The starting design is a 64-residue helical minibinder that lays its third helix against the damage-inducible protein DinB from Bacillales, with its first helix alongside. All structures and binding effects here are model predictions, so experiments might show something different.

Target sequence: MIRPLFTYNWQVRDEWLTWCDELTHEELVKKRHGGMQSFLHTLYHVVYCEHIWVSQLLGREIHVQPMEEVTSLDEVRSFADSTRLLTEEWFARQEEFQQAILDLRGRTFSHAKVMIHIATHEVHHIGQLSVWAREIGRVPVNCDLLPRDVGI

Starting binder sequence: NRRRNFSAEDEKLLDRFDRLAKRAARSGSKALKKEIVELMEKLVDENSPATANELLGIYHLYIN

Predicted starting complex, target first:
């Protein structure tokens, strides 16, 4: 069951985006240790990785903005919205992809493994946001899965 | 078709980038990883969509 992992990640991501609305722009973009160095770029990066990998699985052209050109949460939200449409397409077609393989320069991965990679990669990066939140004296988003409705 | 439709020039580019990204990942070097990100962004802009997609796949396989 792969979809519950994405439902979880999307809920937590949306909560972190809302949480970041209360930051000043300086706090949002400030270069910090770890992750992609800022709240803004870390949130962009997790969407970027979802976009890239799902596009590869669907055989779609990738249209992404370099991270250094991203300056606002609204850009991240817009990119997350468009990316979610691609990921929902993969789920709508997942029976078709049950035995599908991604071949990347002779390295092969099941679609299922790539989808699980996307999900776990985001969890790993999102954990950094909680560390930075505490360092600036704020209460982080609660990222526990068990109390959430993720469709299981 | 889409999977193996690269020119000889693009095959060389992709193989070179793959080797460099793999080396950067193995080394743990922040400087090499920064160089790979900058190289990837430049090459994505300069190449066909098919080659750019492959470059992005290689990059994300090795560099998180």
């Amino acid at each position: 069951m792969i979809r519950p992992l994405f439902t979880y990640n999307w809920q937590v991501r949306d909560e972190w985006l809302t949480w970041c609305d209360e930051l000043t722009h300086e706090e949002l973009v400030k270069k910090r240790h770890g992750g992609m160095q800022s709240f803004l770029h870390t949130l962009y990066h997790v969407v970027y990785c979802e976009h890239i990998w799902v596009s590869q699985l669907l055989g779609r052209e990738i249209h992404v903005q370099p991270m250094e050109e991203v300056t606002s949460l609204d850009e991240v939200r817009s990119f997350a919205d468009s990316t979610r449409l691609l990921t929902e397409e993969w789920f709508a077609r997942q029976e078709e992809f049950q035995q599908a393989i991604l071949d990347l320069r002779g390295r092969t991965f099941s679609h299922a493994k790539v989808m699980i990679h996307i999900a776990t990669h985001e969890v790993h990066h999102i954990g950094q946001l909680s560390v930075w939140a505490r360092e600036i004296g704020r209460v982080p988003v609660n990222c526990d899965l068990l109390p959430r409705d993720v469709g299981i | 078709n889409r999977r193996r439709n690269f020119s000889a020039e693009d095959e060389k580019l992709l193989d070179r980038f793959d080797r460099l990204a793999k080396r950067a990942a193995r080394s743990g070097s922040k400087a090499l990883k920064k160089e790979i990100v900058e190289l990837m962004e430049k090459l994505v802009d300069e190449n066909s969509p098919a080659t750019a997609n492959e470059l992005l796949g290689i990059y994300h396989l090795y560099i998180n």

On the binder's third helix, Leu56 and His60 lie around target Ile52, Leu61 rests near target Leu104, and Asn53 hydrogen-bonds to the backbone of a target loop. The first helix supplies negative charge: binder Glu11 and Asp15 form salt bridges with target Arg105, and binder Asp18 pairs with target Arg107. This design is the first running best, and each step is made on, and compared with, the running best of the moment.

What does p.Leu61Ala do in the third helix? Predicted binding is weaker, and Leu61 stays. Leucine lies against target Leu104, Arg107 and Phe109, whereas the alanine variant cannot be placed reliably on the target. A methyl group is probably too small to cover this largely nonpolar patch.

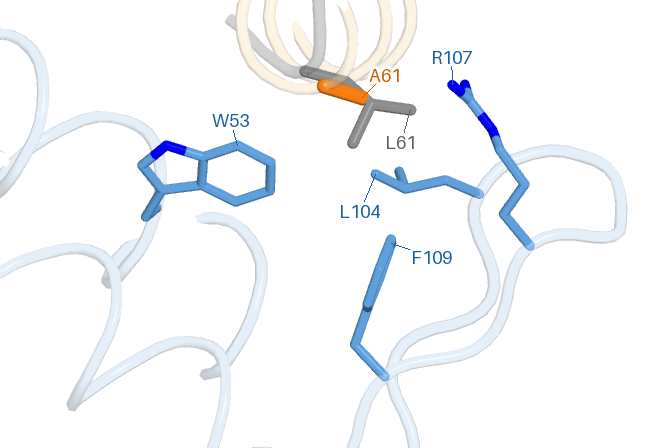
The site of p.Leu61Ala, with the old side chain in gray, the new one in orange, and target Trp53, Leu104, Arg107 and Phe109 in blue. Here and below, any dashes link polar atoms that lie close in one sampled model; the discussion ignores those that don't recur across predictions.

How does p.Glu54Ile, earlier in the same helix, fare? It brings a predicted loss and is dropped. Binder Glu54 leans on target Leu104 and Arg105, and with isoleucine the binding arrangement becomes uncertain. Although the glutamate makes no salt bridge, its negative charge or flexible shape may suit the neighbourhood of the arginine better than a branched hydrocarbon does.

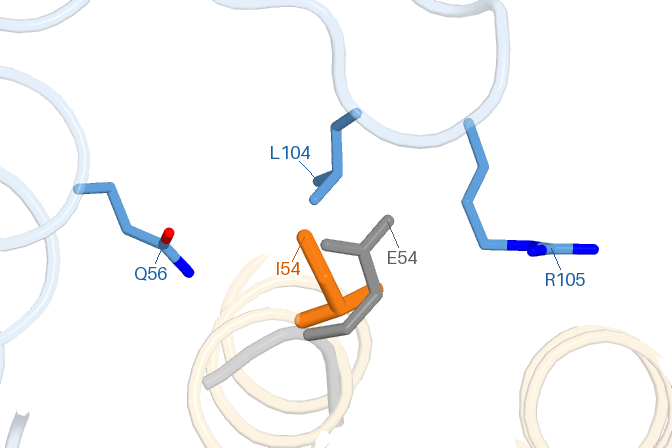
The substitution p.Glu54Ile beside target Gln56, Leu104 and Arg105.

What follows from p.Arg2Gln in the binder's N-terminal loop? Predicted binding is about the same, so the running best stands. Neither side chain keeps a lasting contact with the target, which may be why removing the charge matters so little.

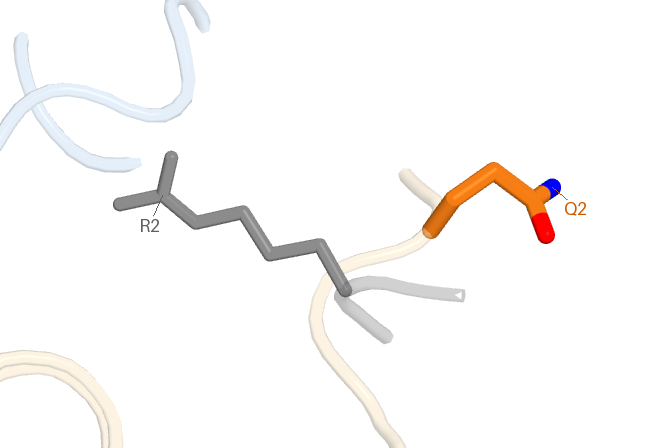
A view of p.Arg2Gln, with the old binder overlaid on the new pose and no target residue near enough to draw.

And what of p.Arg2Lys, which keeps the positive charge? Again the prediction hardly moves, and Arg2 remains. Lysine, like arginine, finds no regular partner on the target, so the form of the charged group seems unimportant here.

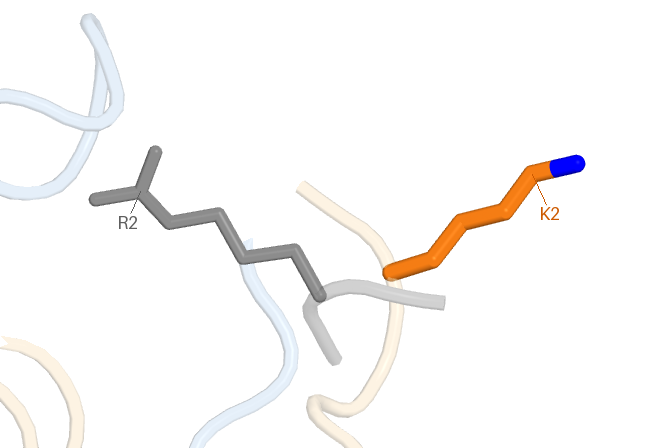
A view of p.Arg2Lys, with the old binder overlaid on the new pose and no target residue within drawing range.

What happens when p.Leu61Tyr puts an aromatic ring on the third helix? Predicted binding is stronger, and Tyr61 enters the running best. Tyrosine meets the same target residues as leucine, Leu104, Arg107 and Phe109, while neighbouring binder Tyr62 stops packing against Arg107. With the partners unchanged, the likely benefit is fit: a broad ring can cover more nonpolar surface and is a good companion for an arginine side chain.

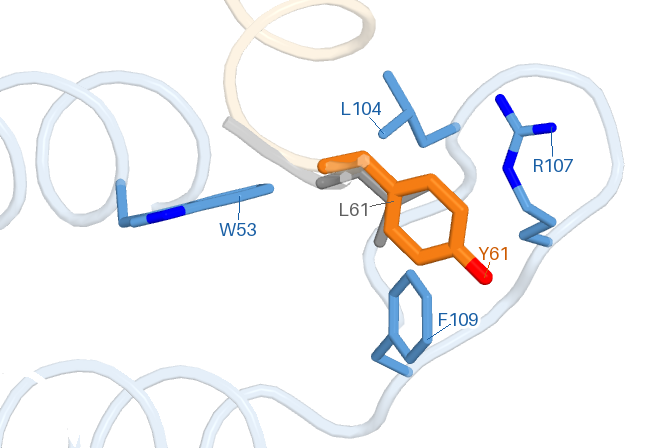
The substitution p.Leu61Tyr among target Trp53, Leu104, Arg107 and Phe109.

With target Arg107 nearby, what does p.Tyr61Glu do? The result is a large predicted loss, and Tyr61 is kept. The ring's contacts with target Leu104, Arg107 and Phe109 give way to a complex with no dependable arrangement. Taken together, alanine, leucine, tyrosine and glutamate suggest that this position needs nonpolar bulk, and that a nearby arginine cannot repay the cost of pulling a carboxylate out of water.

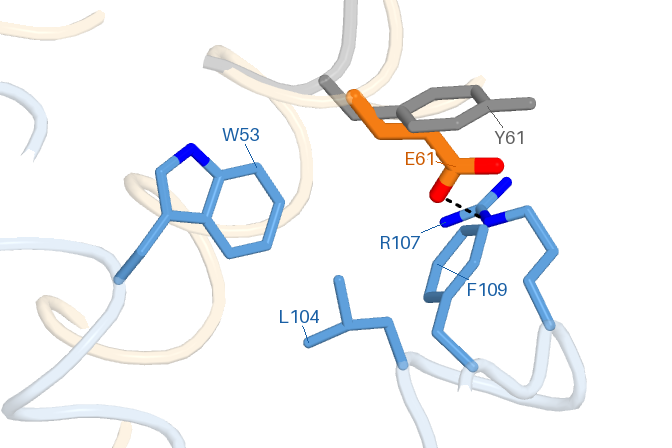
Target Trp53, Leu104, Arg107 and Phe109 around p.Tyr61Glu.

Back in the N-terminal loop, how does p.Arg2Met compare? It leaves predicted binding essentially level and is not adopted at this step. Binder Arg2 now grazes target Asp103, while methionine settles against target Glu61. Exchanging one peripheral contact for another apparently counts for little.

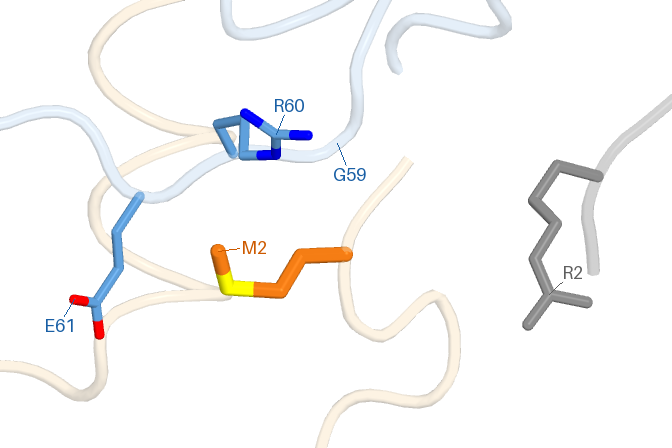
The substitution p.Arg2Met near target Gly59, Arg60 and Glu61, with the old binder overlaid on the new pose.

What comes of p.Arg4Lys in the same loop? A predicted gain follows, and Lys4 is carried forward. Arginine has no persistent contact, whereas lysine brushes target Gln56 and Asp103. Elsewhere, binder Glu41 comes to rest on target Pro66. The binder may be sitting a little differently, but contacts this light do not clearly explain the gain.

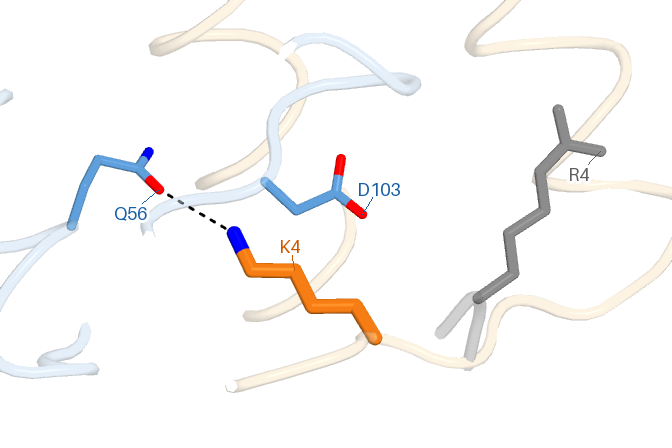
The substitution p.Arg4Lys near target Gln56 and Asp103, with the old binder overlaid on the new pose.

How does the third helix respond to p.Glu54Trp? Predicted binding is much weaker, so Glu54 stays. Glutamate fits against target Leu104 and Arg105, but the tryptophan variant has no well-defined position on the target. Like isoleucine, tryptophan removes the negative charge, and its large ring may also crowd the interface.

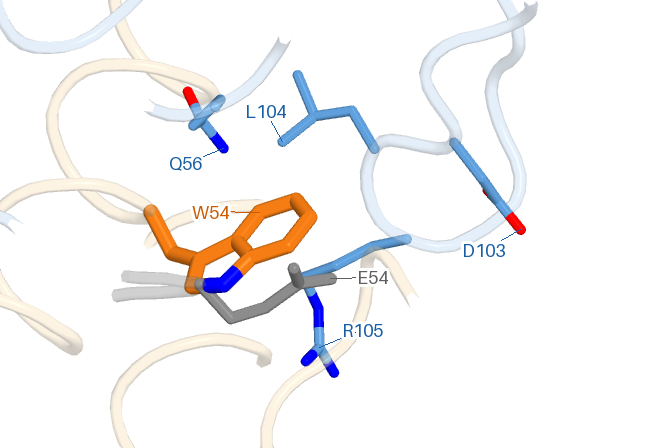
The substitution p.Glu54Trp beside target Gln56, Asp103, Leu104 and Arg105.

On the first helix, what is the effect of p.Asp18Asn? It causes a large predicted loss and is discarded. Binder Asp18 forms a salt bridge with target Arg107, whereas asparagine loses that pairing and only skims target Arg105. Because the two side chains are nearly the same size and shape, the charge is very probably what matters.

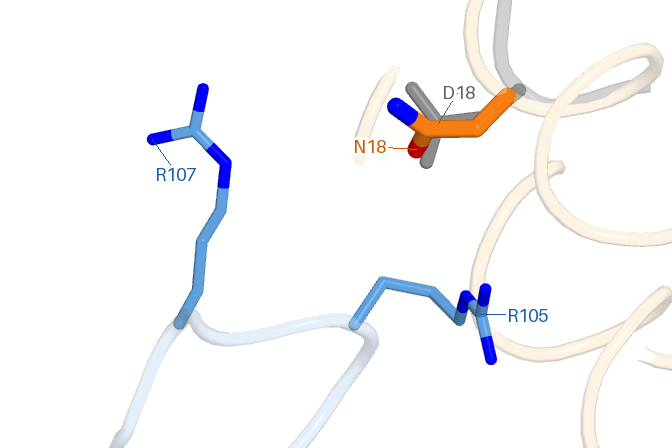
Target Arg105 and Arg107 alongside p.Asp18Asn.

What does p.Pro49Leu do near the beginning of the third helix? Predicted binding weakens, and Pro49 is retained. Both residues contact target Glu61, but with leucine, binder Asn53 loses its hydrogen bond to the backbone of target Ile62. Proline restricts the backbone and often suits a helix's first turn, so it may help hold the asparagine in position a turn later.

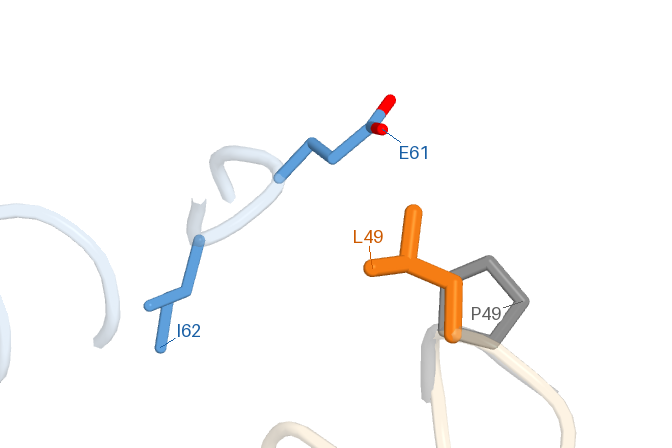
The substitution p.Pro49Leu next to target Glu61 and Ile62.

Farther along that helix, how does p.His60Gln turn out? This step gives a predicted gain, and Gln60 joins the running best. Glutamine keeps histidine's contacts with target Tyr48, Ile52 and Trp53 and also reaches target Cys49. Binder Tyr59 now meets target Tyr48, and binder Tyr62 again lies against target Arg107. A flexible amide side chain plausibly follows the surface of this target helix more closely than a rigid ring can.

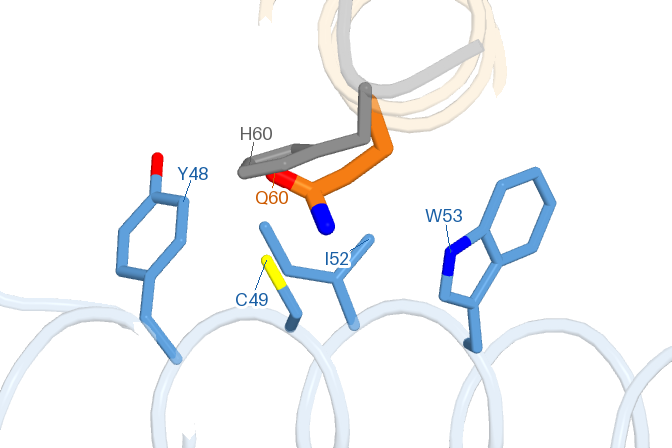
The substitution p.His60Gln facing target Tyr48, Cys49, Ile52 and Trp53.

What happens when p.Leu56Ile swaps one isomer for another in the middle of the third helix? Predicted binding is far weaker, and Leu56 stays. Either residue touches target Ile52 and Ile62, but with isoleucine, binder Gln60 parts from target Tyr48 and Cys49. A new hydrogen bond from binder Asn64 to target His45 does not make up the difference. Isoleucine branches closer to the backbone, which may shift how the helix sits and disturb packing a turn away.

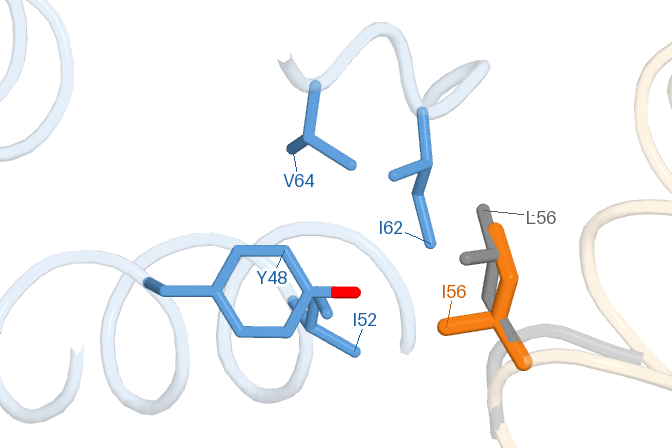
Target Tyr48, Ile52, Ile62 and Val64 around p.Leu56Ile.

What is the outcome of p.Glu54His? It is a large predicted loss, leaving the running best as it is. Binder Glu54 rests on target Arg105 at this stage, and the histidine variant cannot be positioned with confidence. Isoleucine, tryptophan and histidine differ widely, yet all lack glutamate's charge and slender stem. Either feature could be what this site needs.

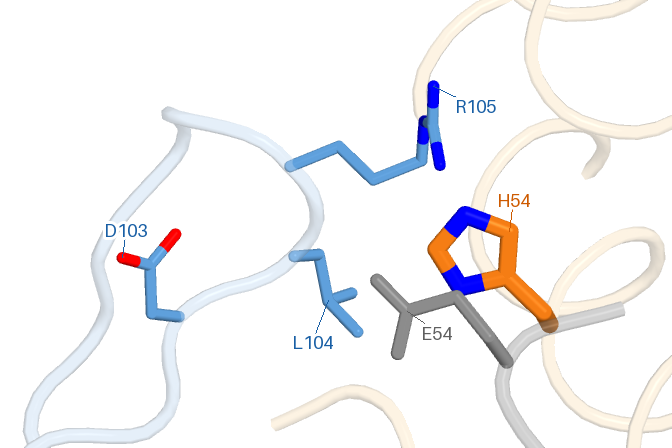
The substitution p.Glu54His beside target Asp103, Leu104 and Arg105.

How does p.Glu11Gln/p.Asn53Ser, altering the first and third helices together, perform? Predicted binding is much weaker, and neither substitution is kept. Beforehand, binder Glu11 has a salt bridge to target Arg105, while binder Asn53 hydrogen-bonds to the backbone of target Arg60 and Ile62, makes a backbone hydrogen bond to target Gln56, and lies against target Glu61 and Ile62. Afterwards no reliable binding arrangement emerges. Glutamine lacks the charge and serine may be too short to reach the loop, but the loss cannot be assigned to either alone.

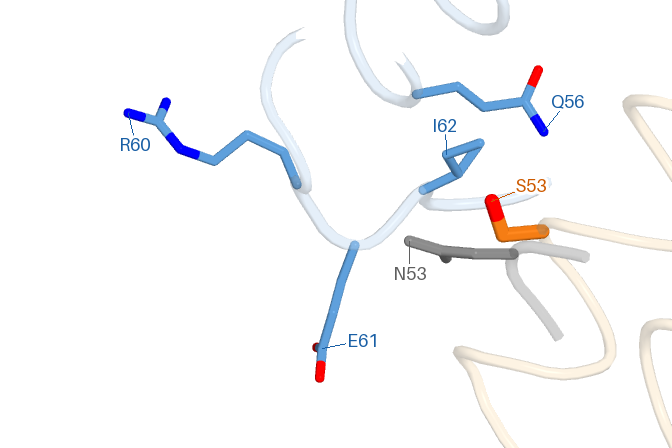
The p.Asn53Ser site with target Gln56, Arg60, Glu61 and Ile62.

What does adding a methyl group to the third helix through p.Gly57Ala do? Predicted binding strengthens, and Ala57 is carried forward. Glycine makes only glancing contact with target Trp53, Gln56 and Leu104, whereas alanine sits against Gln56 and Leu104. Binder Glu54 regains target Leu104 and binder Tyr61 reaches target Trp53, although binder Tyr62 gives up its packing against target Arg107. The methyl probably fills a small gap, and alanine's greater preference for helices may help too.

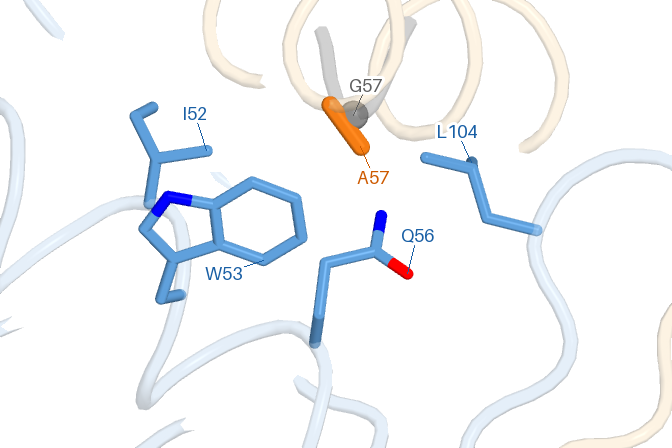
The substitution p.Gly57Ala among target Ile52, Trp53, Gln56 and Leu104.

What results from p.Arg2Met/p.Tyr59His, in the N-terminal loop and third helix? The pair yields a predicted gain, and both enter the running best. Binder Arg2, by now resting on target Ile101, gives way to a methionine that lies along target Arg60 and Glu61 and shares a backbone-to-backbone hydrogen bond with target Gly59. At binder position 59, neither tyrosine nor histidine holds a consistent contact in this setting. It is tempting to credit methionine, but alone it made no clear difference in an earlier design, and histidine is untested alone, so the gain belongs to the pair.

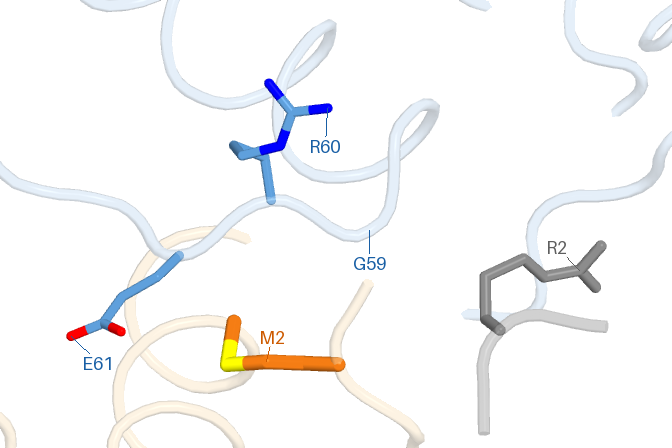
The p.Arg2Met site with target Gly59, Arg60 and Glu61, the old binder overlaid on the new pose.

What does shortening a first-helix acid with p.Glu11Asp do? Predicted binding is roughly unchanged, and Glu11 remains. Aspartate preserves both the salt bridge and the backbone hydrogen bond to target Arg105, while binder Met2 trades target Glu61 for Ile101. The long, flexible arginine can presumably accommodate either acid.

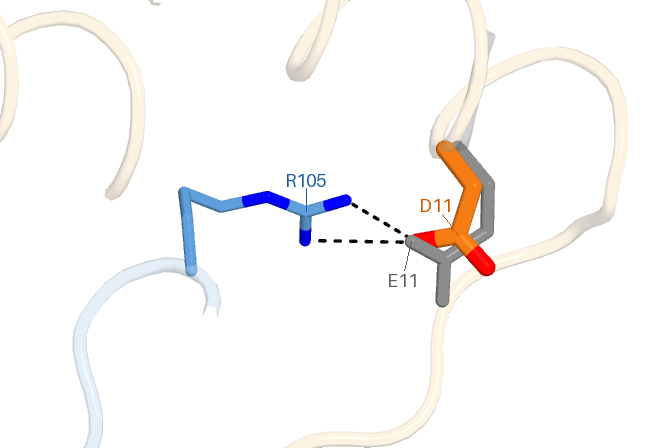
The substitution p.Glu11Asp opposite target Arg105.

On the second helix, how does p.Glu41Gly fare? There is no clear predicted gain or loss, so Glu41 stays. Glutamate touches target Pro66, and glycine has no lasting contact. This outlying interaction seems to contribute little, a reminder that a contact need not be important just because it is present.

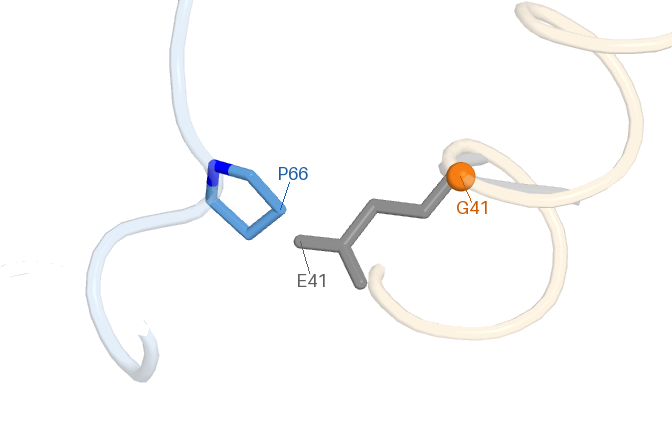
The substitution p.Glu41Gly near target Pro66.

The best design overall carries p.Arg2Met/p.Arg4Lys/p.Gly57Ala/p.Tyr59His/p.His60Gln/p.Leu61Tyr. Its predicted binding is far stronger than that of the starting design, and its interface is modelled with confidence.

Final binder sequence: NMRKNFSAEDEKLLDRFDRLAKRAARSGSKALKKEIVELMEKLVDENSPATANELLAIHQYYIN

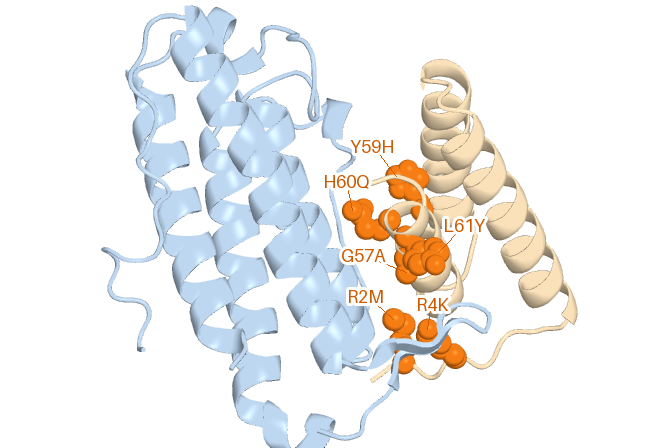
The whole final complex, with the target in pale blue, the binder in pale orange, and the side chains that differ from the start as orange spheres.

Against this target, the predictions favor a closely fitted third helix. Binder position 61 needs a large, mostly nonpolar side chain over target Trp53, Leu104, Arg107 and Phe109, with tyrosine the best of those tried. Glutamine suits binder position 60 against target Tyr48, Cys49, Ile52 and Trp53, alanine suits 57 beside target Gln56 and Leu104, and leucine suits 56 among target Ile52, Ile62 and Val64. Proline is preferred at binder position 49, perhaps because it supports the hydrogen bonds from binder Asn53 to the target's loop backbone.

The predictions also favor acidic side chains facing the target's arginines: binder Asp18 for target Arg107, and binder Glu54 plus either acid at position 11 for target Arg105. Binder Asp15 also pairs with Arg105, though no step tests it. At the edges, lysine is preferred to arginine at binder position 4, Met2 and His59 are favored as a pair, and positions 2 and 41 tolerate the single substitutions tried. What the predictions advise against in the binder is a tiny or acidic residue at 61, isoleucine at 56, leucine at 49, a neutral amide at 18, a branched or aromatic replacement at 54, and giving up Glu11 and Asn53 together.